Side-chain edits to a minibinder for a DUF3077 protein

The target was a DUF3077 domain-containing protein from Gammaproteobacteria: METEEAVNEHSGKPMTDETKTTPGVTYFYQGEGQTHPLFRIAEGIPCRSAREQASELMGYARDLSLTGLMDGDQQMLWASHYFAAMAKALLDDAELGLLR

The starting binder was: NIKEAGIEFLKEFPNSPEGRKVKGLIELFIQLIPFDDDDLTPDQLKIIILLLKVLLFEVKKRAAKVKDSPALDKFKKEIEEEIKKLEEKLKEKQ

In silico complex, binder last:
């Protein structure tokens, strides 16, 4: 086992670790008044990967929102909203994974 | 099924920044979408259908950049079939 944590060396990455994973407790939610979560972030995603996926989803969300506005396409605007919700949920869940 | 077709298609992706972006999107969708769940609500079905349409758009866009790929064609067709299935299920619940 590589245990940079065990030697407790400060290599410029004190709080970020590729072995930290999402706890799977963050839901993203599309319906008003719903008491049940519609979707949930899976547990076990490496936090760095979750952050990278969130960044990519935000890129898609920006492109979809622009295209949706230019074309008057309500479905693309909704897709942008959902991609942003997924990205936020990934970031929130990854943050929780980093804190534990 | 769509998960198997997606996994098969992912094996053909090049290890490049663009390839990793599309690979990440496909992996996220395969992981998050409950393809086997018969208890999906109309609201969940609407969201899943829209997400699959975006995935299909991205897969079609990449098809123009990939030479003949049976895995790509199969994945595209599986997405289309899943969309139709879910749209029919949505109509039954409305």
């Amino acid at each position: 086992m590589e245990t940079e944590e065990a030697v407790n060396e400060h290599s410029g990455k004190p709080m970020t670790d590729e072995t930290k994973t999402t706890p799977g407790v963050t839901y993203f939610y599309q319906g008003e008044g719903q008491t049940h979560p519609l979707f949930r972030i899976a547990e076990g995603i490496p936090c760095r990967s979750a952050r990278e996926q969130a960044s990519e989803l935000m890129g898609y969300a920006r492109d979809l929102s622009l295209t949706g506005l230019m074309d008057g396409d309500q479905q693309m605007l909704w897709a942008s909203h959902y991609f942003a919700a997924m990205a936020k949920a990934l970031l929130d869940d990854a943050e929780l994974g980093l804190l534990r | 099924n769509i998960k198997e077709a997606g996994i098969e298609f992912l094996k053909e992706f090049p290890n490049s920044p663009e390839g990793r972006k599309v690979k990440g999107l496909i992996e996220l969708f395969i992981q998050l979408i409950p393809f086997d769940d018969d208890d999906l609500t109309p609201d969940q079905l609407k969201i899943i259908i829209l997400l699959l349409k975006v995935l299909l758009f991205e897969v079609k866009k990449r098809a123009a950049k990939v030479k003949d790929s049976p895995a790509l064609d199969k994945f595209k067709k599986e997405i289309e079939e899943e969309i139709k299935k879910l749209e029919e299920k949505l109509k039954e619940k409305q």

All structures and binding outcomes here were computed predictions rather than measurements.

Trial 1. E58L replaced a glutamate in the binder's helix 3 that lay against target Y60. Upon this edit, the complex was predicted to form less readily than with the starting design, the initial baseline. The variant could not be placed reliably on the target. A polar side chain may suit the tyrosine's hydroxyl better than leucine does.

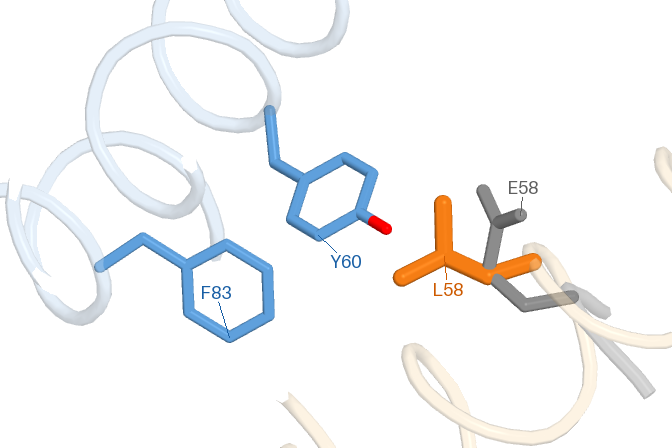
E58L beside target Y60 and F83, with the old side chain gray, the new one orange and target residues blue. In every panel, a dashed line is a polar contact in that particular model; the text counts only contacts that most of the models share.

Trial 2. L25F/Q44W/I48G/V54A altered helices 2 and 3. Binder L25 touched target Y60 and F83, V54 touched F83, Q44 hydrogen-bonded to the target's L38 backbone, and Q44 and I48 met its F39. With these edits in place, predicted binding was weaker than the baseline's. No dependable pose emerged. Enlarging two side chains while trimming two others may have spoiled the fit.

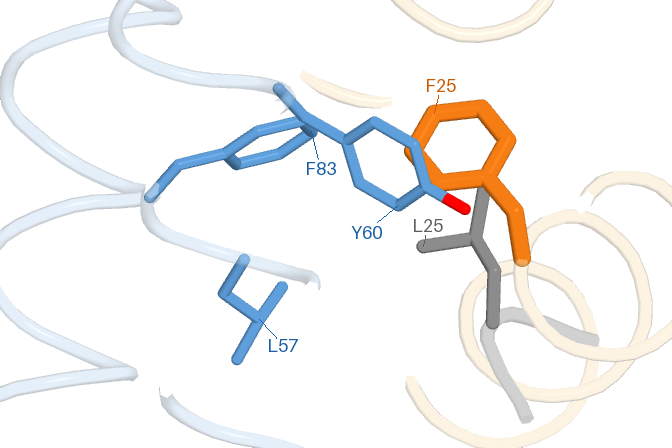
L25F near target L57, Y60 and F83.

Trial 3. D43F/L50Q/K53S/E58Q changed helix 3, where L50 nestled among target Q75, W78, A79 and Y82. Binder D43 and K53 grazed target Q34 and Q75, respectively, and E58 met target Y60. Against the baseline, the variant was predicted to bind more weakly. Its contacts were unresolved, though a polar amide in the largely hydrophobic site around position 50 was a plausible cost.

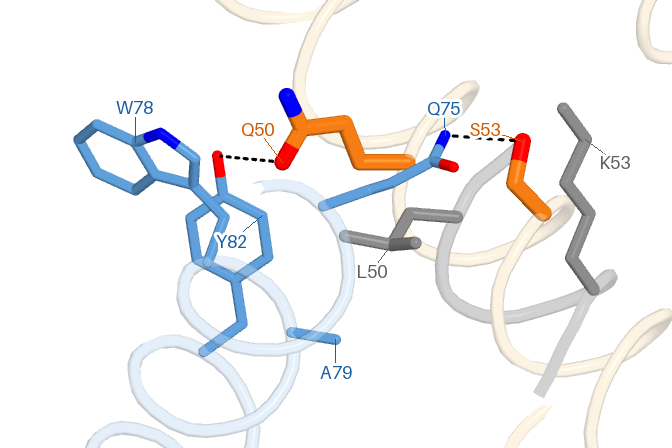
L50Q/K53S with target Q75, W78, A79 and Y82.

Trial 4. I47G/L51I changed two helix 3 residues: I47 touched target F39 and Y82, and L51 touched target F83 and M86. The predicted verdict for binding was impairment, and the variant's placement was uncertain. Glycine removes a side chain and destabilizes helices, while isoleucine branches closer to the backbone than leucine, so either edit could have contributed.

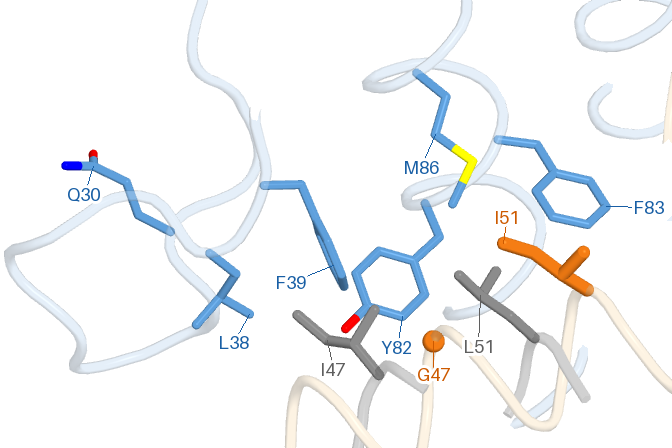
I47G/L51I with target F39, Y82, F83 and M86.

Trial 5. L25W/F29L/I47V/E58Q changed residues in helices 2 and 3 that faced the target's aromatic rings: L25 met Y60 and F83, F29 met F83, I47 met F39 and Y82, and E58 met Y60. The modelled interface was less favorable than the baseline's. With no trustworthy pose, the loss could not be traced to any one contact.

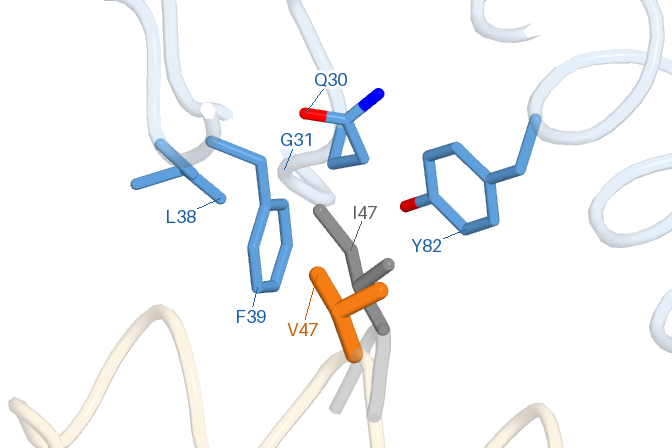
I47V near target L38, F39 and Y82.

Trial 6. Q44R/L50E put charges in helix 3, where Q44 had bonded to the target's L38 backbone and L50 had rested against its W78, A79 and Y82. These edits yielded a binder predicted to be looser than the baseline, with no settled position on the target. Burying glutamate among nonpolar groups is generally costly, although the arginine may also have mattered.

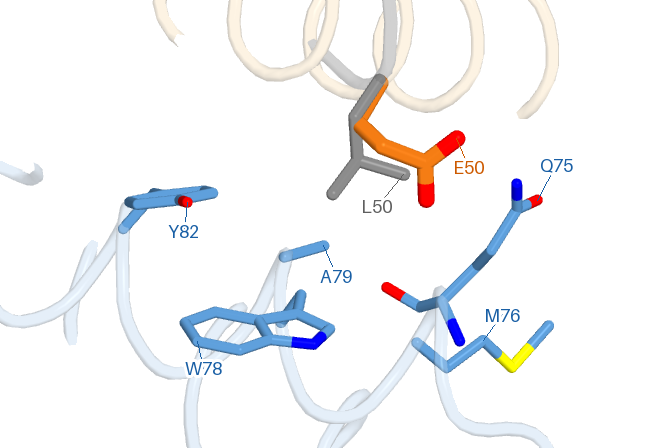
L50E laid onto the earlier design's pose, near target Q75, W78, A79 and Y82.

Trial 7. L25F/I47F introduced rings in helix 2, where L25 touched target Y60 and F83, and in helix 3, where I47 touched target F39 and Y82. Upon these edits, the complex was expected to form less readily. No reliable contacts could be read. Perhaps a surface already rich in aromatic rings had little room for more.

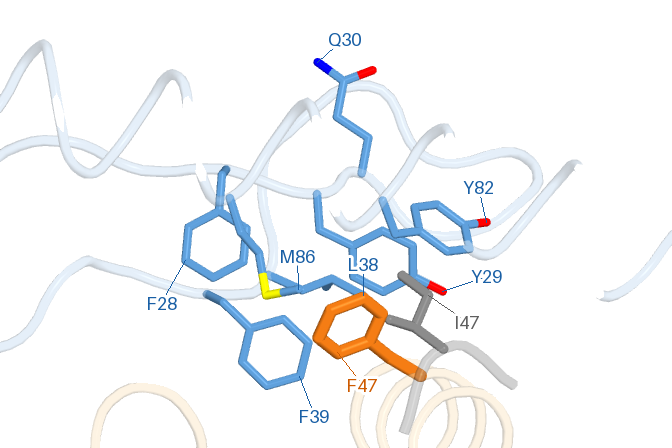
I47F among target Y29, L38, F39 and Y82.

Trial 8. Q44E changed only the helix 3 glutamine that touched target L38 and F39 and hydrogen-bonded to the L38 backbone. With it in place, computed binding was weaker than the baseline's, and the pose was uncertain. Glutamate has nearly the shape of glutamine but cannot donate a hydrogen bond to a backbone carbonyl, which may have mattered in this design.

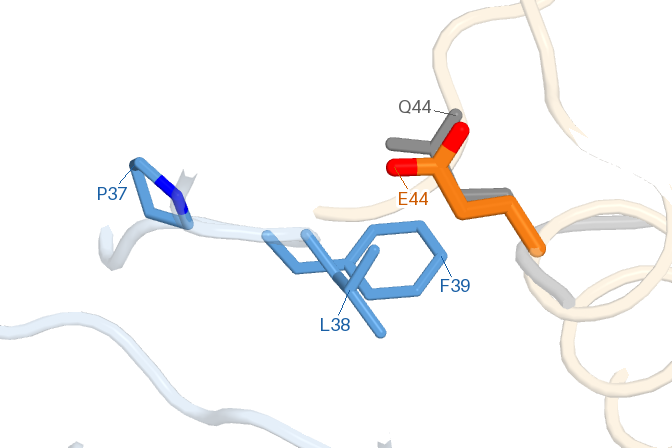
Q44E laid onto the earlier design's pose, beside target P37, L38 and F39.

Trial 9. Q44E/L50I paired the same edit beside target L38 with a reshaping of the leucine that met target Q75, W78, A79 and Y82. Versus the baseline, this variant was predicted to bind more weakly, and it could not be positioned with confidence. Since Q44E alone had been unfavorable, the result said little about isoleucine at position 50.

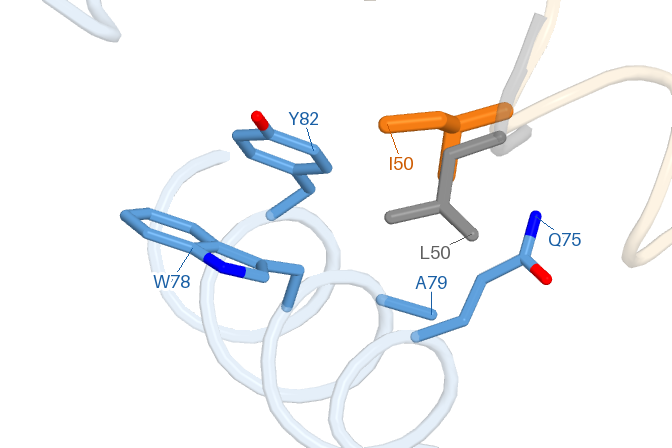
L50I with target Q75, W78, A79 and Y82.

Trial 10. L28S shortened a helix 2 side chain that leaned on target L57. The predicted verdict was a large improvement, and the variant became the baseline. Serine kept the L57 contact and hydrogen-bonded to target Q53. Binder Q31 gained target I45, binder P34 gained target F39, and binder L51 exchanged target M86 for Y82. The smaller residue probably let this part of the binder settle more closely.

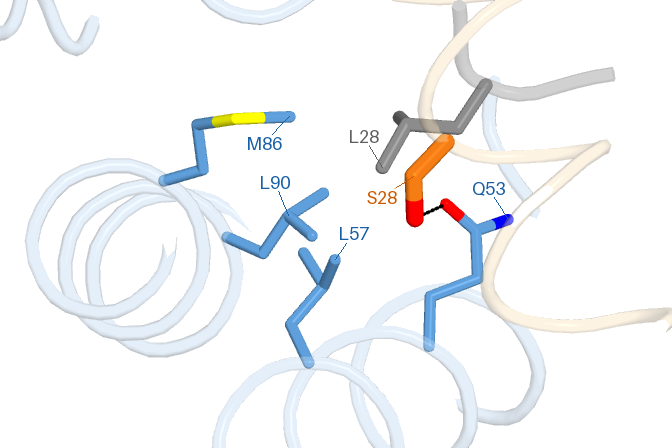
L28S near target Q53, L57, M86 and L90.

Trial 11. F13H/E27L changed a loop residue with no lasting target contact and a helix 2 glutamate that touched target Q53. The modelled interface was better than the baseline's, and both edits were carried forward. Binder L27 still touched Q53, and H13 made no steady contact, so the contacts did not explain the gain.

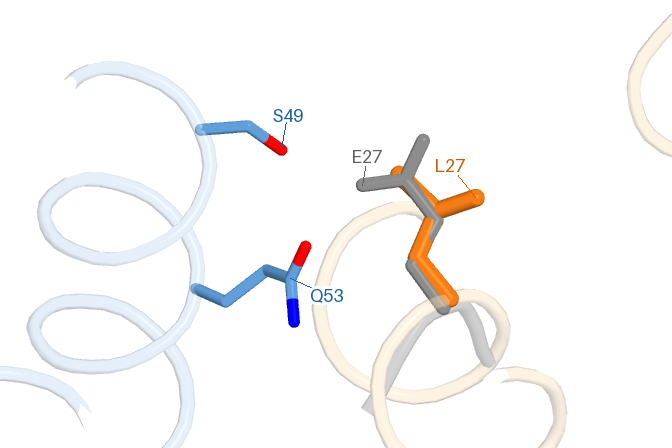
E27L beside target S49 and Q53.

Trial 12. Q31H/P34I/D39N/Q44E ran from helix 2 to helix 3. Binder Q31 touched target I45 and hydrogen-bonded to Q53, strand residue P34 met target F39, loop residue D39 had no steady partner, and Q44 held target L38 and F39. The edits yielded a binder predicted to be tighter, which became the baseline. H31 kept the old contacts and added a backbone hydrogen bond with target A42, while binder I33 made another with target R40. I34 stayed on F39, N39 grazed target Q34, and binder L32 moved from target I41 and L90 to F28 and F39. E44 retained only its packing against L38. The new backbone pairing may have outweighed the hydrogen bond lost there, but no single edit could be credited.

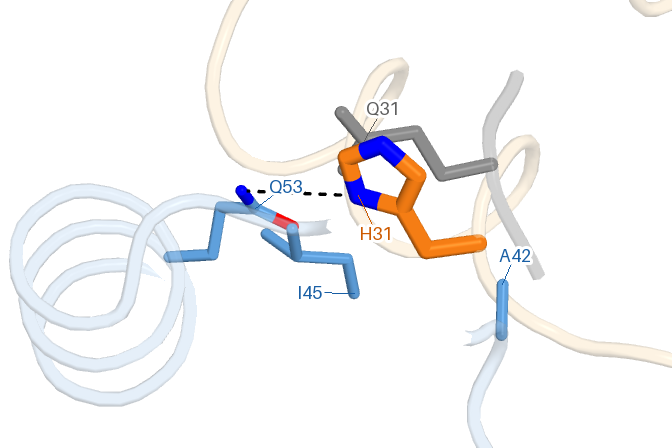
Q31H with target A42, I45 and Q53.

Trial 13. L27Q placed an amide at the helix 2 position touching target Q53. Upon this edit, the complex was predicted to form about as readily, and the baseline kept leucine. Glutamine made the same contact, suggesting that the position did not need a hydrophobic side chain.

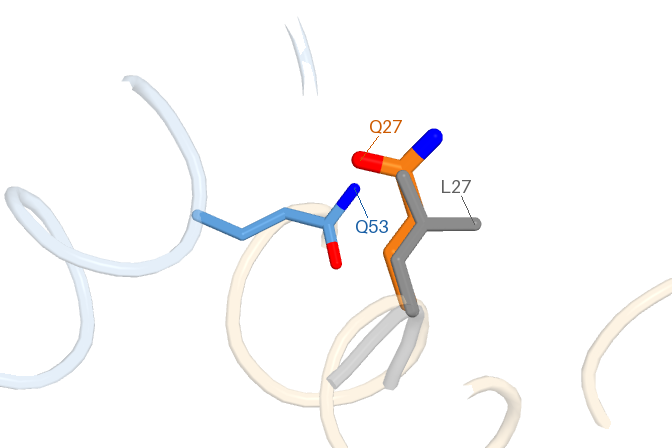
L27Q beside target Q53.

Trial 14. L32Y/V54I enlarged a strand residue lying against target F28, F39 and M86 and a helix 3 residue touching target L64 and F83. With both in place, predicted binding was far weaker than the baseline's. No credible pose remained. Crowding at either hydrophobic site, or burial of the tyrosine hydroxyl, could have been responsible.

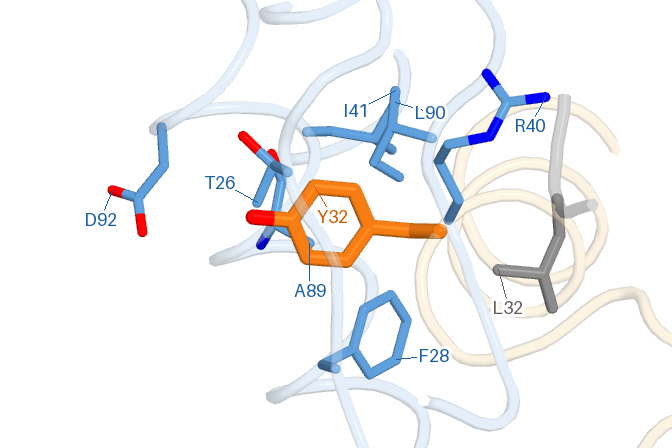
L32Y laid onto the earlier design's pose, near target F28, R40, I41 and L90.

Trial 15. F29I replaced the helix 2 ring that rested on target F83 and M86. Compared with the baseline, the variant was predicted to bind far more weakly. Isoleucine made no lasting contact with the target. Hydrophobicity alone was apparently insufficient here, and the reach and flat face of phenylalanine probably mattered.

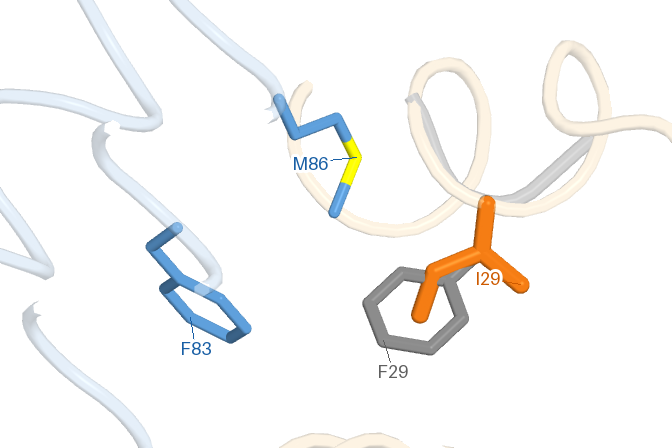
F29I with target F83 and M86.

Trial 16. L32I/F35V changed the strand leucine against target F28, F39 and M86, and a loop phenylalanine that touched target H36 and shared a backbone hydrogen bond with target L38. The computed verdict was improvement, and both edits entered the baseline. I32 kept the same partners. V35 preserved the old contacts and also packed against target Y27, L38 and F39, while binder D36 reached target H36. Both new side chains are beta-branched and favor an extended backbone, which may have helped this segment lie along the target's strand.

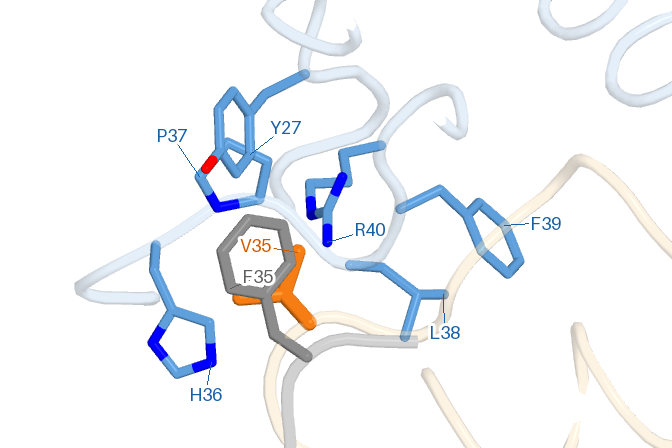
F35V among target Y27, H36, L38 and F39.

Trial 17. R62H replaced a helix 3 arginine that only brushed target Y60. The predicted interface was poorer than the baseline's. Histidine made no steady contact, and binder F29 lost target M86. Around Y60, binder K21 traded a backbone hydrogen bond for packing, V54 gained a contact and E58 gained a hydrogen bond. These mixed changes offered no clear explanation.

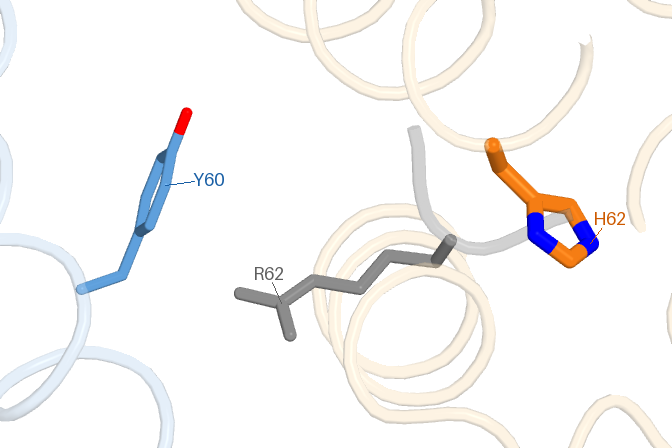
R62H near target Y60.

Trial 18. L50Q, this time alone, replaced the helix 3 leucine seated among target Q75, W78, A79 and Y82. It yielded a binder predicted to be far looser than the baseline. Glutamine kept only Y82. Binder D36 and E58 also lost target H36 and Y60, and new contacts from binder I48, V54 and R62 did not compensate. The site appeared to need a nonpolar side chain, consistent with trials 3 and 6.

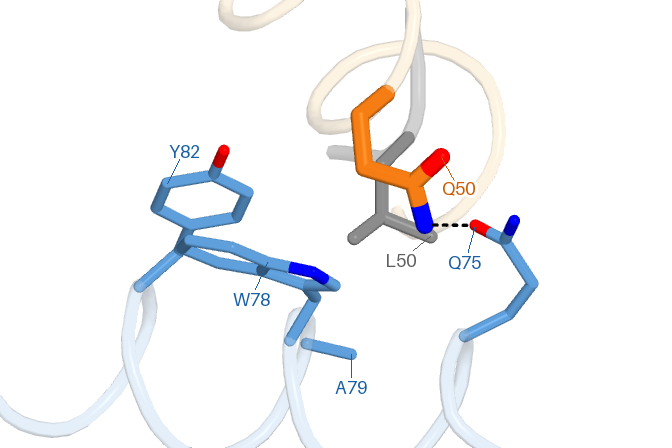
L50Q with target Q75, W78, A79 and Y82.

Trial 19. L25I/S28Q/I32L/R62Q spanned both interface helices and the strand. Binder L25 touched target Y60 and F83, S28 touched target L57, I32 met target F28, F39 and M86, and R62 grazed Y60. Upon these edits, the complex was predicted to form far less readily. I25 only skimmed Y60 and Q62 had no steady partner, while Q28 and L32 kept their positions' contacts. Binder F29 and L51 lost M86, and binder K21 lost its hydrogen bond to Y60. Renewed bulk at position 28 or poorer packing at 25 may have unseated the binder, but neither was isolated.

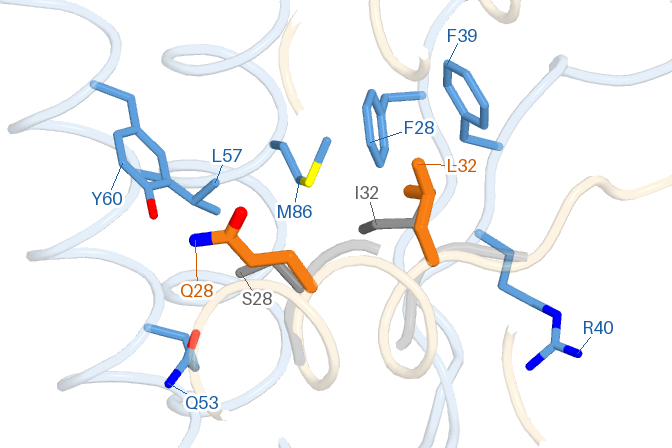
I32L/S28Q near target F28, F39, Q53, L57 and M86.

The best design came from trial 16 and was predicted to bind far better than the start, with a confidently modelled interface. It carried F13H/E27L/L28S/Q31H/L32I/P34I/F35V/D39N/Q44E: NIKEAGIEFLKEHPNSPEGRKVKGLILSFIHIIIVDDDNLTPDELKIIILLLKVLLFEVKKRAAKVKDSPALDKFKKEIEEEIKKLEEKLKEKQ

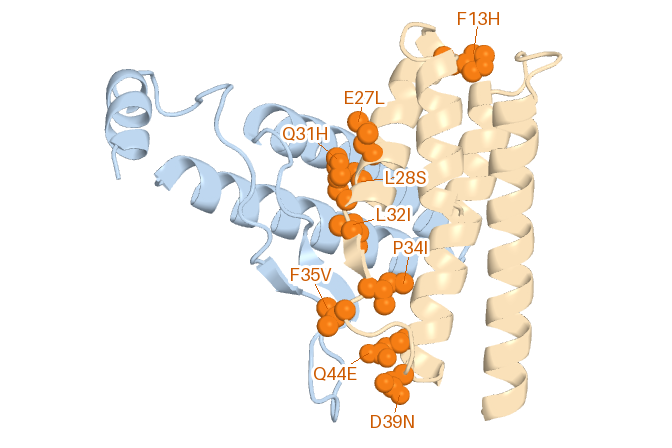
The whole final complex, with the target pale blue, the binder pale orange and side chains that differ from the start as orange spheres.

The predictions favored a binder that covered the target's hydrophobic surface with closely fitted nonpolar side chains. Single edits made the strongest case for leucine at binder position 50, against target W78, A79 and Y82, and phenylalanine at 29, near target F83 and M86. Binder L25, I47, I48, L51 and V54 completed this face, though they were edited only in combinations. At position 28, beside target L57, a small serine was strongly preferred to leucine.

The predictions also favored an extended binder segment from H31 to V35, with backbone hydrogen bonds to target L38, R40 and A42 and with isoleucine and valine side chains around target F39. Near target Y60, binder E58 and R62 were better retained, whereas position 27 accepted leucine or glutamine. Glutamate at 44 was unfavorable alone in the starting design but was accommodated alongside other edits.

By these predictions, the clearest things to avoid were a polar residue at binder position 50, loss of the ring at 29 and bulk at 28. Aromatic replacements at 25, 32 and 47 also warranted caution, since they appeared only in combinations predicted to bind more weakly.